# Minibinder substitutions against a SpoIIAA-like protein

The target is a SpoIIAA-like protein from Hymenobacter.

Target sequence: MQNAPPAQLLALEDDQGSALAEYSIFPDEGLLCVRWHGHLTGAEIVKGVQQGSHWRDQFAYSLILNDKSDTSGDWSEALPWLQYEWLPLALEAGVKAMAYVFSPDRENRFASQTFVNALRPHMAIEVFEDLDLAMAWLRQQRCPENSRPAASFPEQ

Starting minibinder: MSSSSSSSESLEEKLKRRRKVYKAVEKAKKELYRASQANGSLSREELIEMGLELMKKELAKEGVTDFSEKKMKRIVKVMVNELEVASASSSSQ

Computed backbone of the complex, before any changes:
């Protein structure tokens, strides 16, 4: 049997050697955090997701924090890839919820809102400006109560 | 290892080439949605089979013949899940 590992980090760079994305896994919470950086294109989104995939596959998670707050640029060219190639695999892997932190950049926000709307039929998803609120919300999506006997639902 | 010296395709070029794929997928999705609305008694398995046939048809129209059937099935399952969620939402009161 394995030991419980500590939280782990994967840092990815774009083709120019600048920070692109940082993945952190919190196995005890089933939580994956991704923080994006810089001026993003669709190709860079796809690269950051693909390059992280082998690392992510080592861990079980159902909750994603997707932080775009330190980014700019229109990455909407990646949207069909995310919808048709990433999303089916993410759902198969057990992703249930995403907290999404928006960029202040208008074009980035538009791409992000389009993505959020495409995900709504498939998972619990909410937009935040505050990282602490996003994290608190994600914890509630995992299991709102610590114990769930079959007869414990409240009656009104 | 392969020592191919043919031009390597940039990720940007791959995304542009894949636009034909995504155009076909979008059209197959629209056609599947119309068929589901026209016949509300189609089972999940029937919707999946119909979606696969629609994707193959639309991909062929775009000249795409090498798209993985495994990937097609994953995409179609997501389409069918969307339809099932939409049906459940419209009858939920």
């Amino acid at each position: 049997m394995q030991n419980a590992p500590p939280a782990q980090l994967l840092a990815l760079e774009d083709d120019q050697g600048s920070a692109l994305a940082e993945y952190s896994i919190f196995p005890d919470e089933g939580l994956l955090c991704v923080r994006w950086h810089g001026h993003l294109t669709g190709a860079e989104i796809v690269k950051g997701v693909q390059q992280g995939s082998h690392w992510r596959d080592q861990f079980a998670y159902s909750l994603i924090l997707n932080d775009k707050s330190d980014t700019s640029g229109d990455w909407s060219e990646a949207l069909p890839w995310l919808q048709y190639e990433w999303l089916p695999l993410a759902l198969e892997a057990g992703v249930k919820a995403m907290a999404y932190v928006f960029s202040p950049d208008r074009e980035n926000r538009f791409a992000s809102q389009t993505f959020v709307n495409a995900l709504r039929p498939h998972m619990a998803i909410e937009v935040f400006e505050d990282l602490d609120l996003a994290m608190a919300w994600l914890r509630q999506q995992r299991c709102p109560e610590n114990s769930r006997p079959a007869a414990s639902f409240p009656e009104q | 290892m392969s020592s191919s010296s043919s031009s390597s395709e940039s990720l940007e070029e791959k995304l542009k080439r894949r636009r034909k794929v995504y155009k076909a997928v979008e059209k197959a999705k629209k056609e599947l949605y119309r068929a589901s609305q026209a016949n509300g008694s189609l089972s999940r398995e029937e919707l999946i089979e119909m979606g696969l046939e629609l994707m193959k048809k639309e991909l062929a129209k775009e000249g795409v013949t090498d798209f993985s059937e495994k990937k097609m099935k994953r995409i179609v399952k997501v389409m069918v899940n969307e339809l099932e969620v939409a049906s459940a939402s419209s009858s939920s009161q």

All structures and binding outcomes here come from computation, and none has been measured.

## Around the target's Ala43 and Glu92

Round 1. What does L11M do in binder helix 1, where Leu11 rests against the target's Ala43 and Lys47?

Prediction: The substitution stabilizes the complex and becomes the running best. Met11 keeps Ala43 and trades Lys47 for Val46. Its flexible, unbranched chain may fit this nonpolar patch more comfortably.

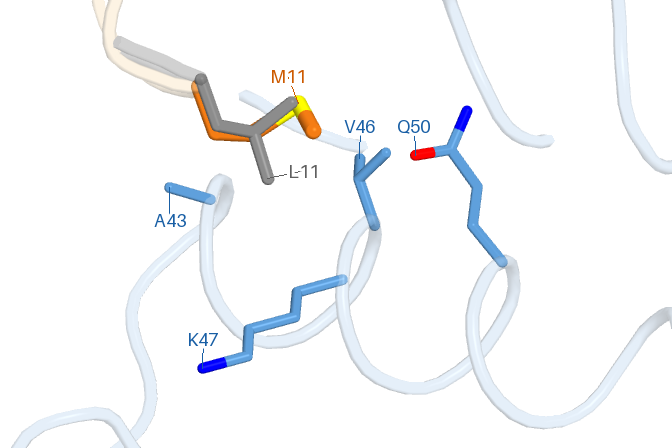
L11M near target Ala43, Val46 and Lys47, with the old side chain gray, the new one orange and target residues blue. These views use one predicted model apiece and draw its polar contacts as dashes; only those that persist from model to model count as bonds in the text.

Round 2. In binder helix 3, Arg74 lies along the target's Leu89 and Glu92, forming a salt bridge with the latter. What happens with R74F?

Prediction: Affinity falls sharply, and the variant cannot be placed reliably on the target. Arginine offers a greasy stalk and a charged tip, and phenylalanine probably cannot replace that combination.

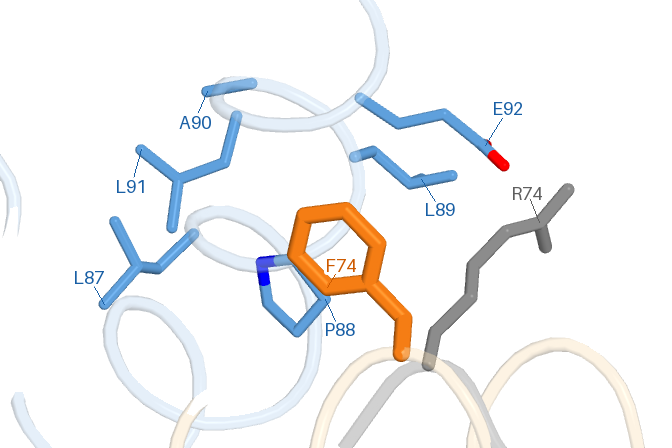
R74F laid onto the earlier design's pose, near target Leu89 and Glu92.

Round 3. How do L15P and S36A fare together in helix 1? Leu15 touches the target's Val46 and Glu77, while Ser36 has no lasting contact.

Prediction: Affinity is lower. Neither new residue holds the target, binder Met11 leaves Ala43 and Val46, and binder Arg18 loses its salt bridge to target Glu85. Proline distorts helices and is the likelier cause, though this pair alone cannot show that.

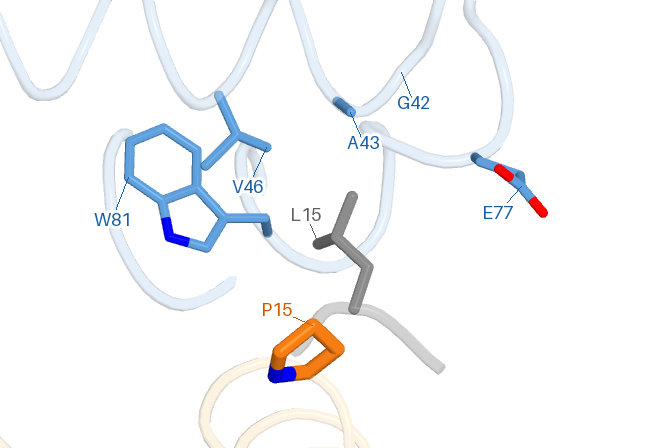
L15P near target Val46, Glu77 and Trp81.

## Around the target's Tyr84 and Glu85

Round 4. Tyr22, in helix 1, nestles among the target's Pro80, Trp81, Tyr84 and Glu85, and hydrogen-bonds to Glu85. What does Y22F change?

Prediction: It destabilizes the complex. Phe22 retains only Pro80 and Tyr84. Binder Arg18 gives up Glu85 for Val46, Trp81 and Tyr84, while Met11 and Leu15 lose Val46. In this pose, the tyrosine hydroxyl seems to help position the helix.

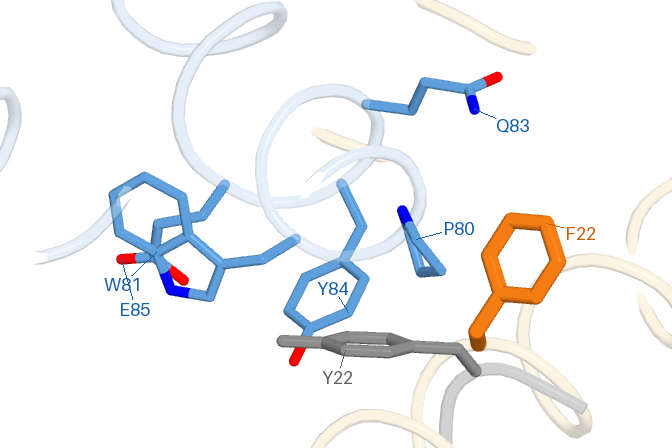
Y22F among target Pro80, Trp81, Tyr84 and Glu85.

Round 5. What follows from K71V, given that Lys71 in helix 3 forms a salt bridge with the target's Glu85?

Prediction: Affinity drops steeply. Val71 makes no persistent contact, and binder Tyr22 stops leaning on Glu85. Short and uncharged, valine presumably leaves that acid without an important partner.

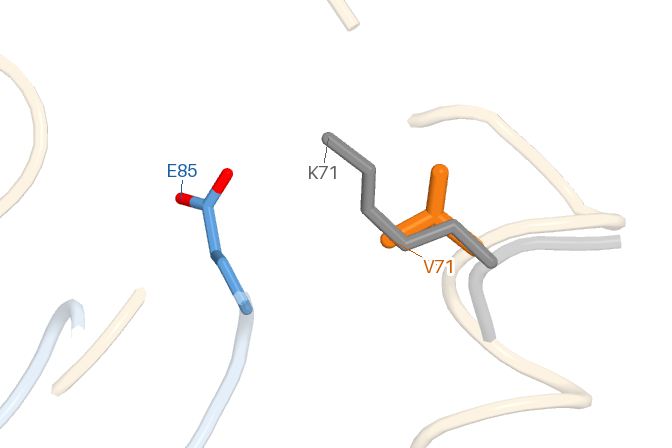
K71V beside target Glu85.

Round 6. How does Y22W fare in place of the tyrosine that meets target Pro80, Trp81, Tyr84 and Glu85?

Prediction: Affinity is much lower. The binder shifts and Trp22 reaches only Pro80 and Tyr84. Met11 and Leu15 slip off Val46, and the bridge from Arg18 to Glu85 breaks. The larger ring probably fits poorly and cannot reproduce tyrosine's hydrogen bond.

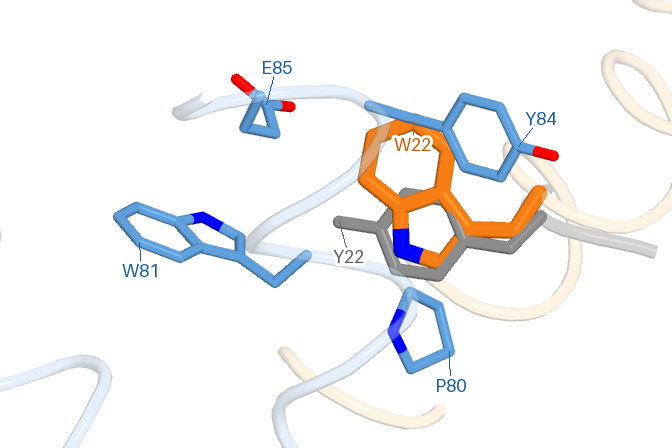
Y22W near target Pro80, Trp81, Tyr84 and Glu85.

## Around the target's His122 and Val46

Round 7. Glu82, in helix 3, touches the target's Pro121 and His122 and hydrogen-bonds to the histidine. What is the effect of E82M?

Prediction: It strongly destabilizes the complex. Met82 keeps both neighbors without the hydrogen bond, and binder Arg18 gains Trp81. The lost bond may matter in this pose, but the contacts do not explain so large a fall.

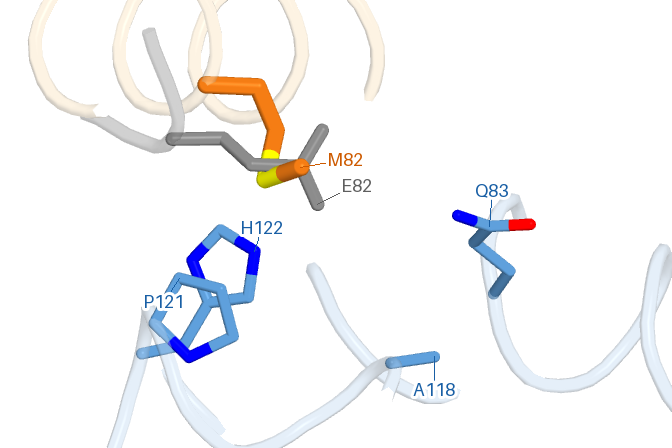
E82M near target Pro121 and His122.

Round 8. What about E12F with L15A in helix 1, where Glu12 touches target Ala43, and Leu15 touches Val46 and Glu77?

Prediction: Affinity decreases greatly. Neither replacement stays in contact, Met11 loses Ala43 and Val46, and Arg18 parts from Glu85. Alanine may be too small to fill leucine's place, but the two effects cannot be separated.

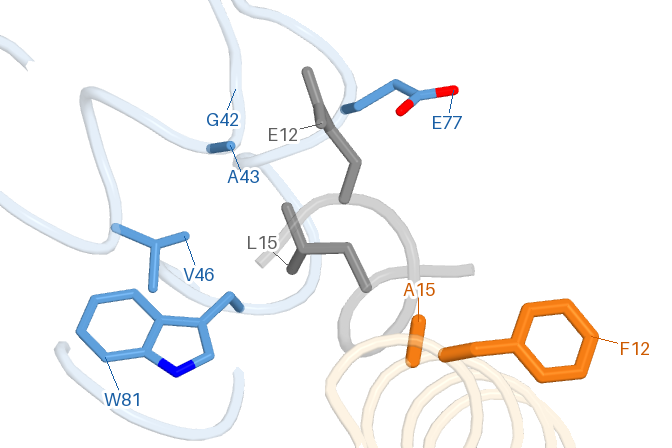
L15A and E12F near target Ala43, Val46 and Glu77.

Round 9. What does L15P do alone, replacing the leucine beside target Val46 and Glu77?

Prediction: Affinity falls. Pro15 sits clear of the target, the pose moves, Met11 leaves Ala43, and both Arg18 and Tyr22 lose their polar links to Glu85. Proline is thus enough to give a loss like that of round 3, probably by removing leucine's bulk and disturbing the helix.

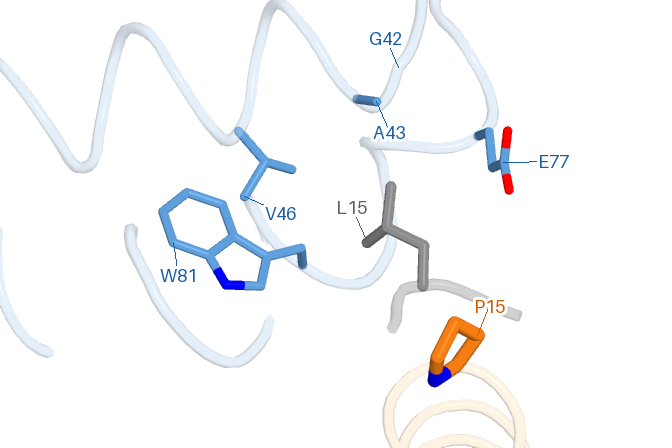
L15P near target Ala43, Val46 and Glu77.

## Around the target's Trp81, Tyr84 and His122

Round 10. What happens when Y22N replaces the ring lying against target Pro80, Trp81, Tyr84 and Glu85?

Prediction: The complex is greatly destabilized. Asn22 touches only Pro80, and although Arg18 picks up Trp81, Met11 and Leu15 lose Val46. Polarity apparently cannot make up for a ring's surface and reach.

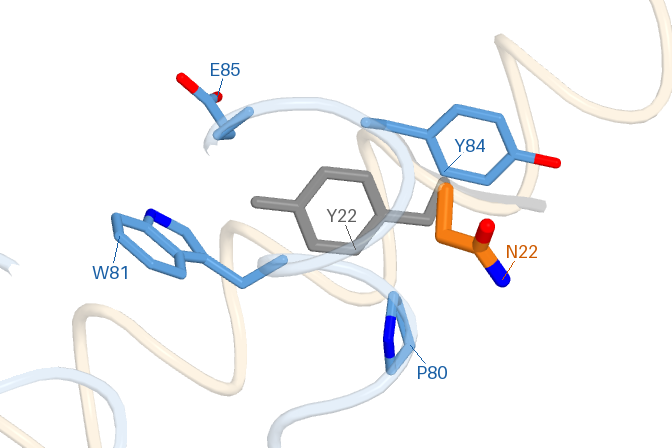
Y22N near target Pro80, Trp81, Tyr84 and Glu85.

Round 11. How do R18H and E82D act together? Arg18 in helix 1 pairs with target Glu85, while Glu82 touches Pro121 and hydrogen-bonds to His122.

Prediction: Affinity rises, and the pair enters the running best. His18 settles against Trp81 and Tyr84, hydrogen-bonding to the latter, while Asp82 keeps the bond to His122.

The binder also repositions. Its Val21 and loop residue Phe67 reach Tyr84, Tyr22 exchanges Trp81 for Gln83, and Met11 and Leu15 release Val46. Closer packing around Tyr84 may explain the gain, though neither substitution can be credited alone.

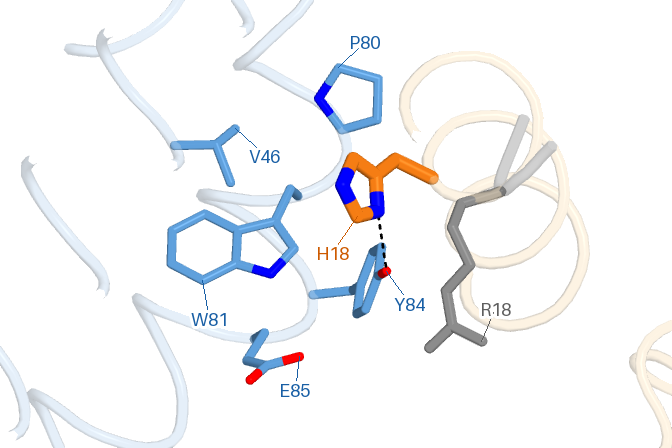
R18H near target Trp81, Tyr84 and Glu85.

## The binder's N-terminal loop and helix 3

Round 12. Does S5G matter, at a loop serine with no lasting target contact?

Prediction: Affinity is essentially unchanged, so the running best keeps Ser5. Gly5 also stays off the target, as might be expected this far from the interface.

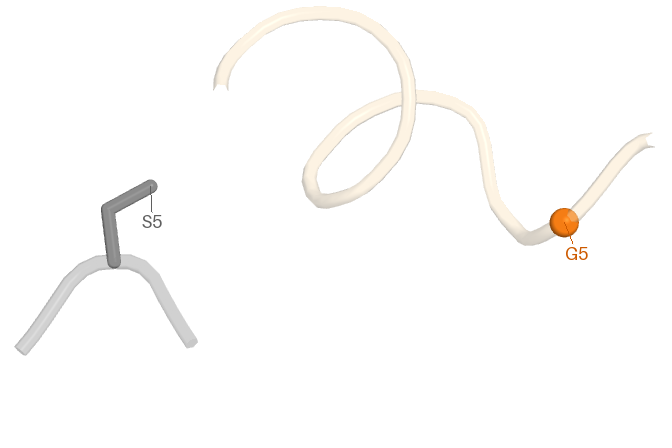
S5G with the old binder laid onto the new pose and no target residue close enough to draw.

Round 13. Asp82 hydrogen-bonds to the target's His122. What does D82L do?

Prediction: Affinity increases, making this the running best. Leu82 lies against Pro121 and His122, while binder His18 loses its hydrogen bond to Tyr84. Leucine plausibly covers those rings well, yet methionine touched them too in round 7, with the opposite result. Side-chain shape or the altered pose may account for the difference.

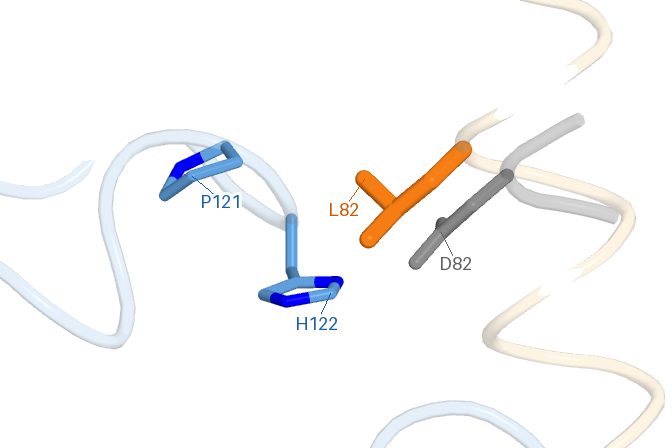
D82L beside target Pro121 and His122.

## From the target's Pro80 to Glu92

Round 14. Arg74 now runs along target Pro88, Leu89 and Glu92, still forming its salt bridge. How does R74Y fare?

Prediction: Affinity is far lower, and no dependable binding arrangement emerges. A hydroxyl is apparently no substitute for a positive charge beside Glu92.

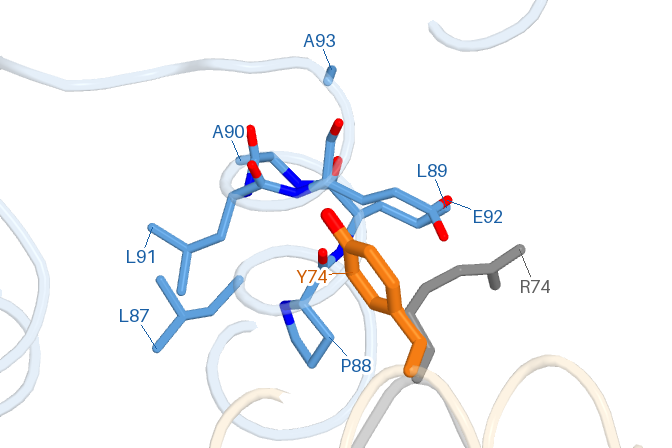
R74Y laid onto the earlier design's pose, near target Pro88, Leu89 and Glu92.

Round 15. What comes of Y22F with E45D? Tyr22 now touches target Pro80 and hydrogen-bonds to Gln83, while Glu45 in helix 2 makes no lasting contact.

Prediction: Affinity holds about level, and neither substitution is kept. Phe22 touches Pro80 and Gln83 without the hydrogen bond, and Asp45 stays off the target. Unless the two changes offset each other, the hydroxyl matters less than in round 4, when its partner was Glu85.

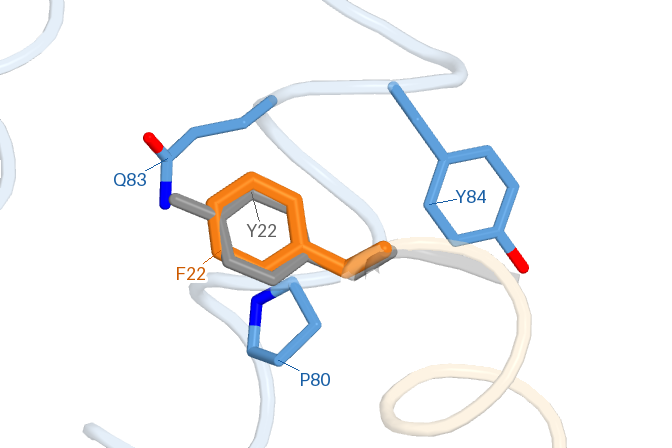
Y22F near target Pro80, Gln83 and Tyr84.

Round 16. What does R74F do in the current pose, where the arginine meets target Pro88, Leu89 and Glu92?

Prediction: It severely destabilizes the complex, again leaving the binder's placement uncertain. Every aromatic replacement tried here removes the charge facing Glu92, though a rigid ring may also fit badly.

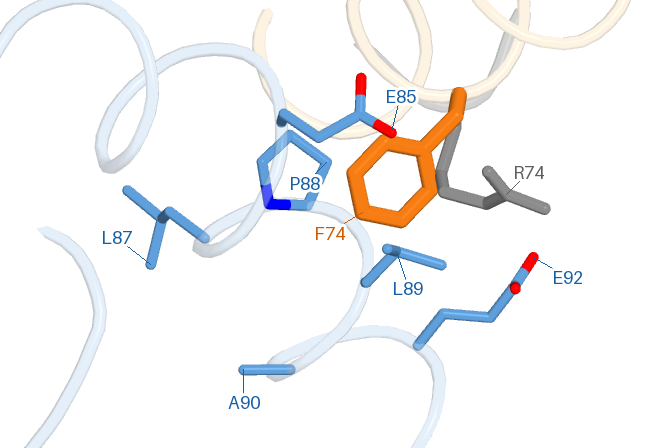
R74F laid onto the earlier design's pose, near target Glu85, Leu89 and Glu92.

Round 17. Val78, in helix 3, sits against the target's Pro88 and Leu91. What is the effect of V78Y?

Prediction: Affinity falls a long way. Tyr78 keeps both neighbors, adds Leu87 and hydrogen-bonds to His122, and binder His18 regains its bond to Tyr84. However, His18 loses a contact with Val46 and Leu82 leaves Pro121. The bulky ring may wedge the surfaces apart despite its extra contacts.

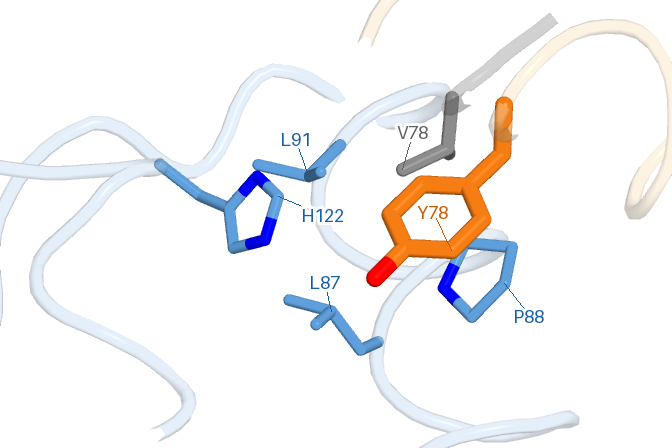
V78Y among target Leu87, Pro88, Leu91 and His122.

## The whole interface

The best design comes from round 13 and carries L11M, R18H and E82L, the last reached through aspartate. Its predicted affinity is far higher than the starting design's, and its interface is modelled with confidence.

Final minibinder: MSSSSSSSESMEEKLKRHRKVYKAVEKAKKELYRASQANGSLSREELIEMGLELMKKELAKEGVTDFSEKKMKRIVKVMVNLLEVASASSSSQ

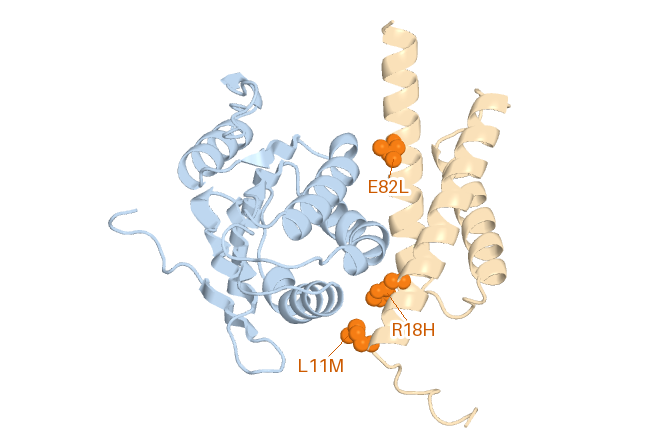
The final complex, with the target pale blue, the binder pale orange and side chains that differ from the start as orange spheres.

The predictions favor positive binder side chains facing the target's acids: Lys71 at Glu85 and Arg74 at Glu92. Arg19 also pairs with Glu77, though it was never varied. Target Tyr84 is a hub for binder His18, Val21, Phe67 and Ile75. Beside Pro80 and Gln83, position 22 suits tyrosine, with phenylalanine apparently tolerated in the final pose.

Nonpolar contacts complete the interface, with binder Met11 at Ala43, compact Val78 at Pro88 and Leu91, and, in this pose, Leu82 at Pro121 and His122. The predictions argue against proline at binder position 15, tryptophan or asparagine at 22, valine at 71, and phenylalanine or tyrosine at 74. They also disfavor tyrosine at 78 and, at least in the earlier pose, methionine at 82.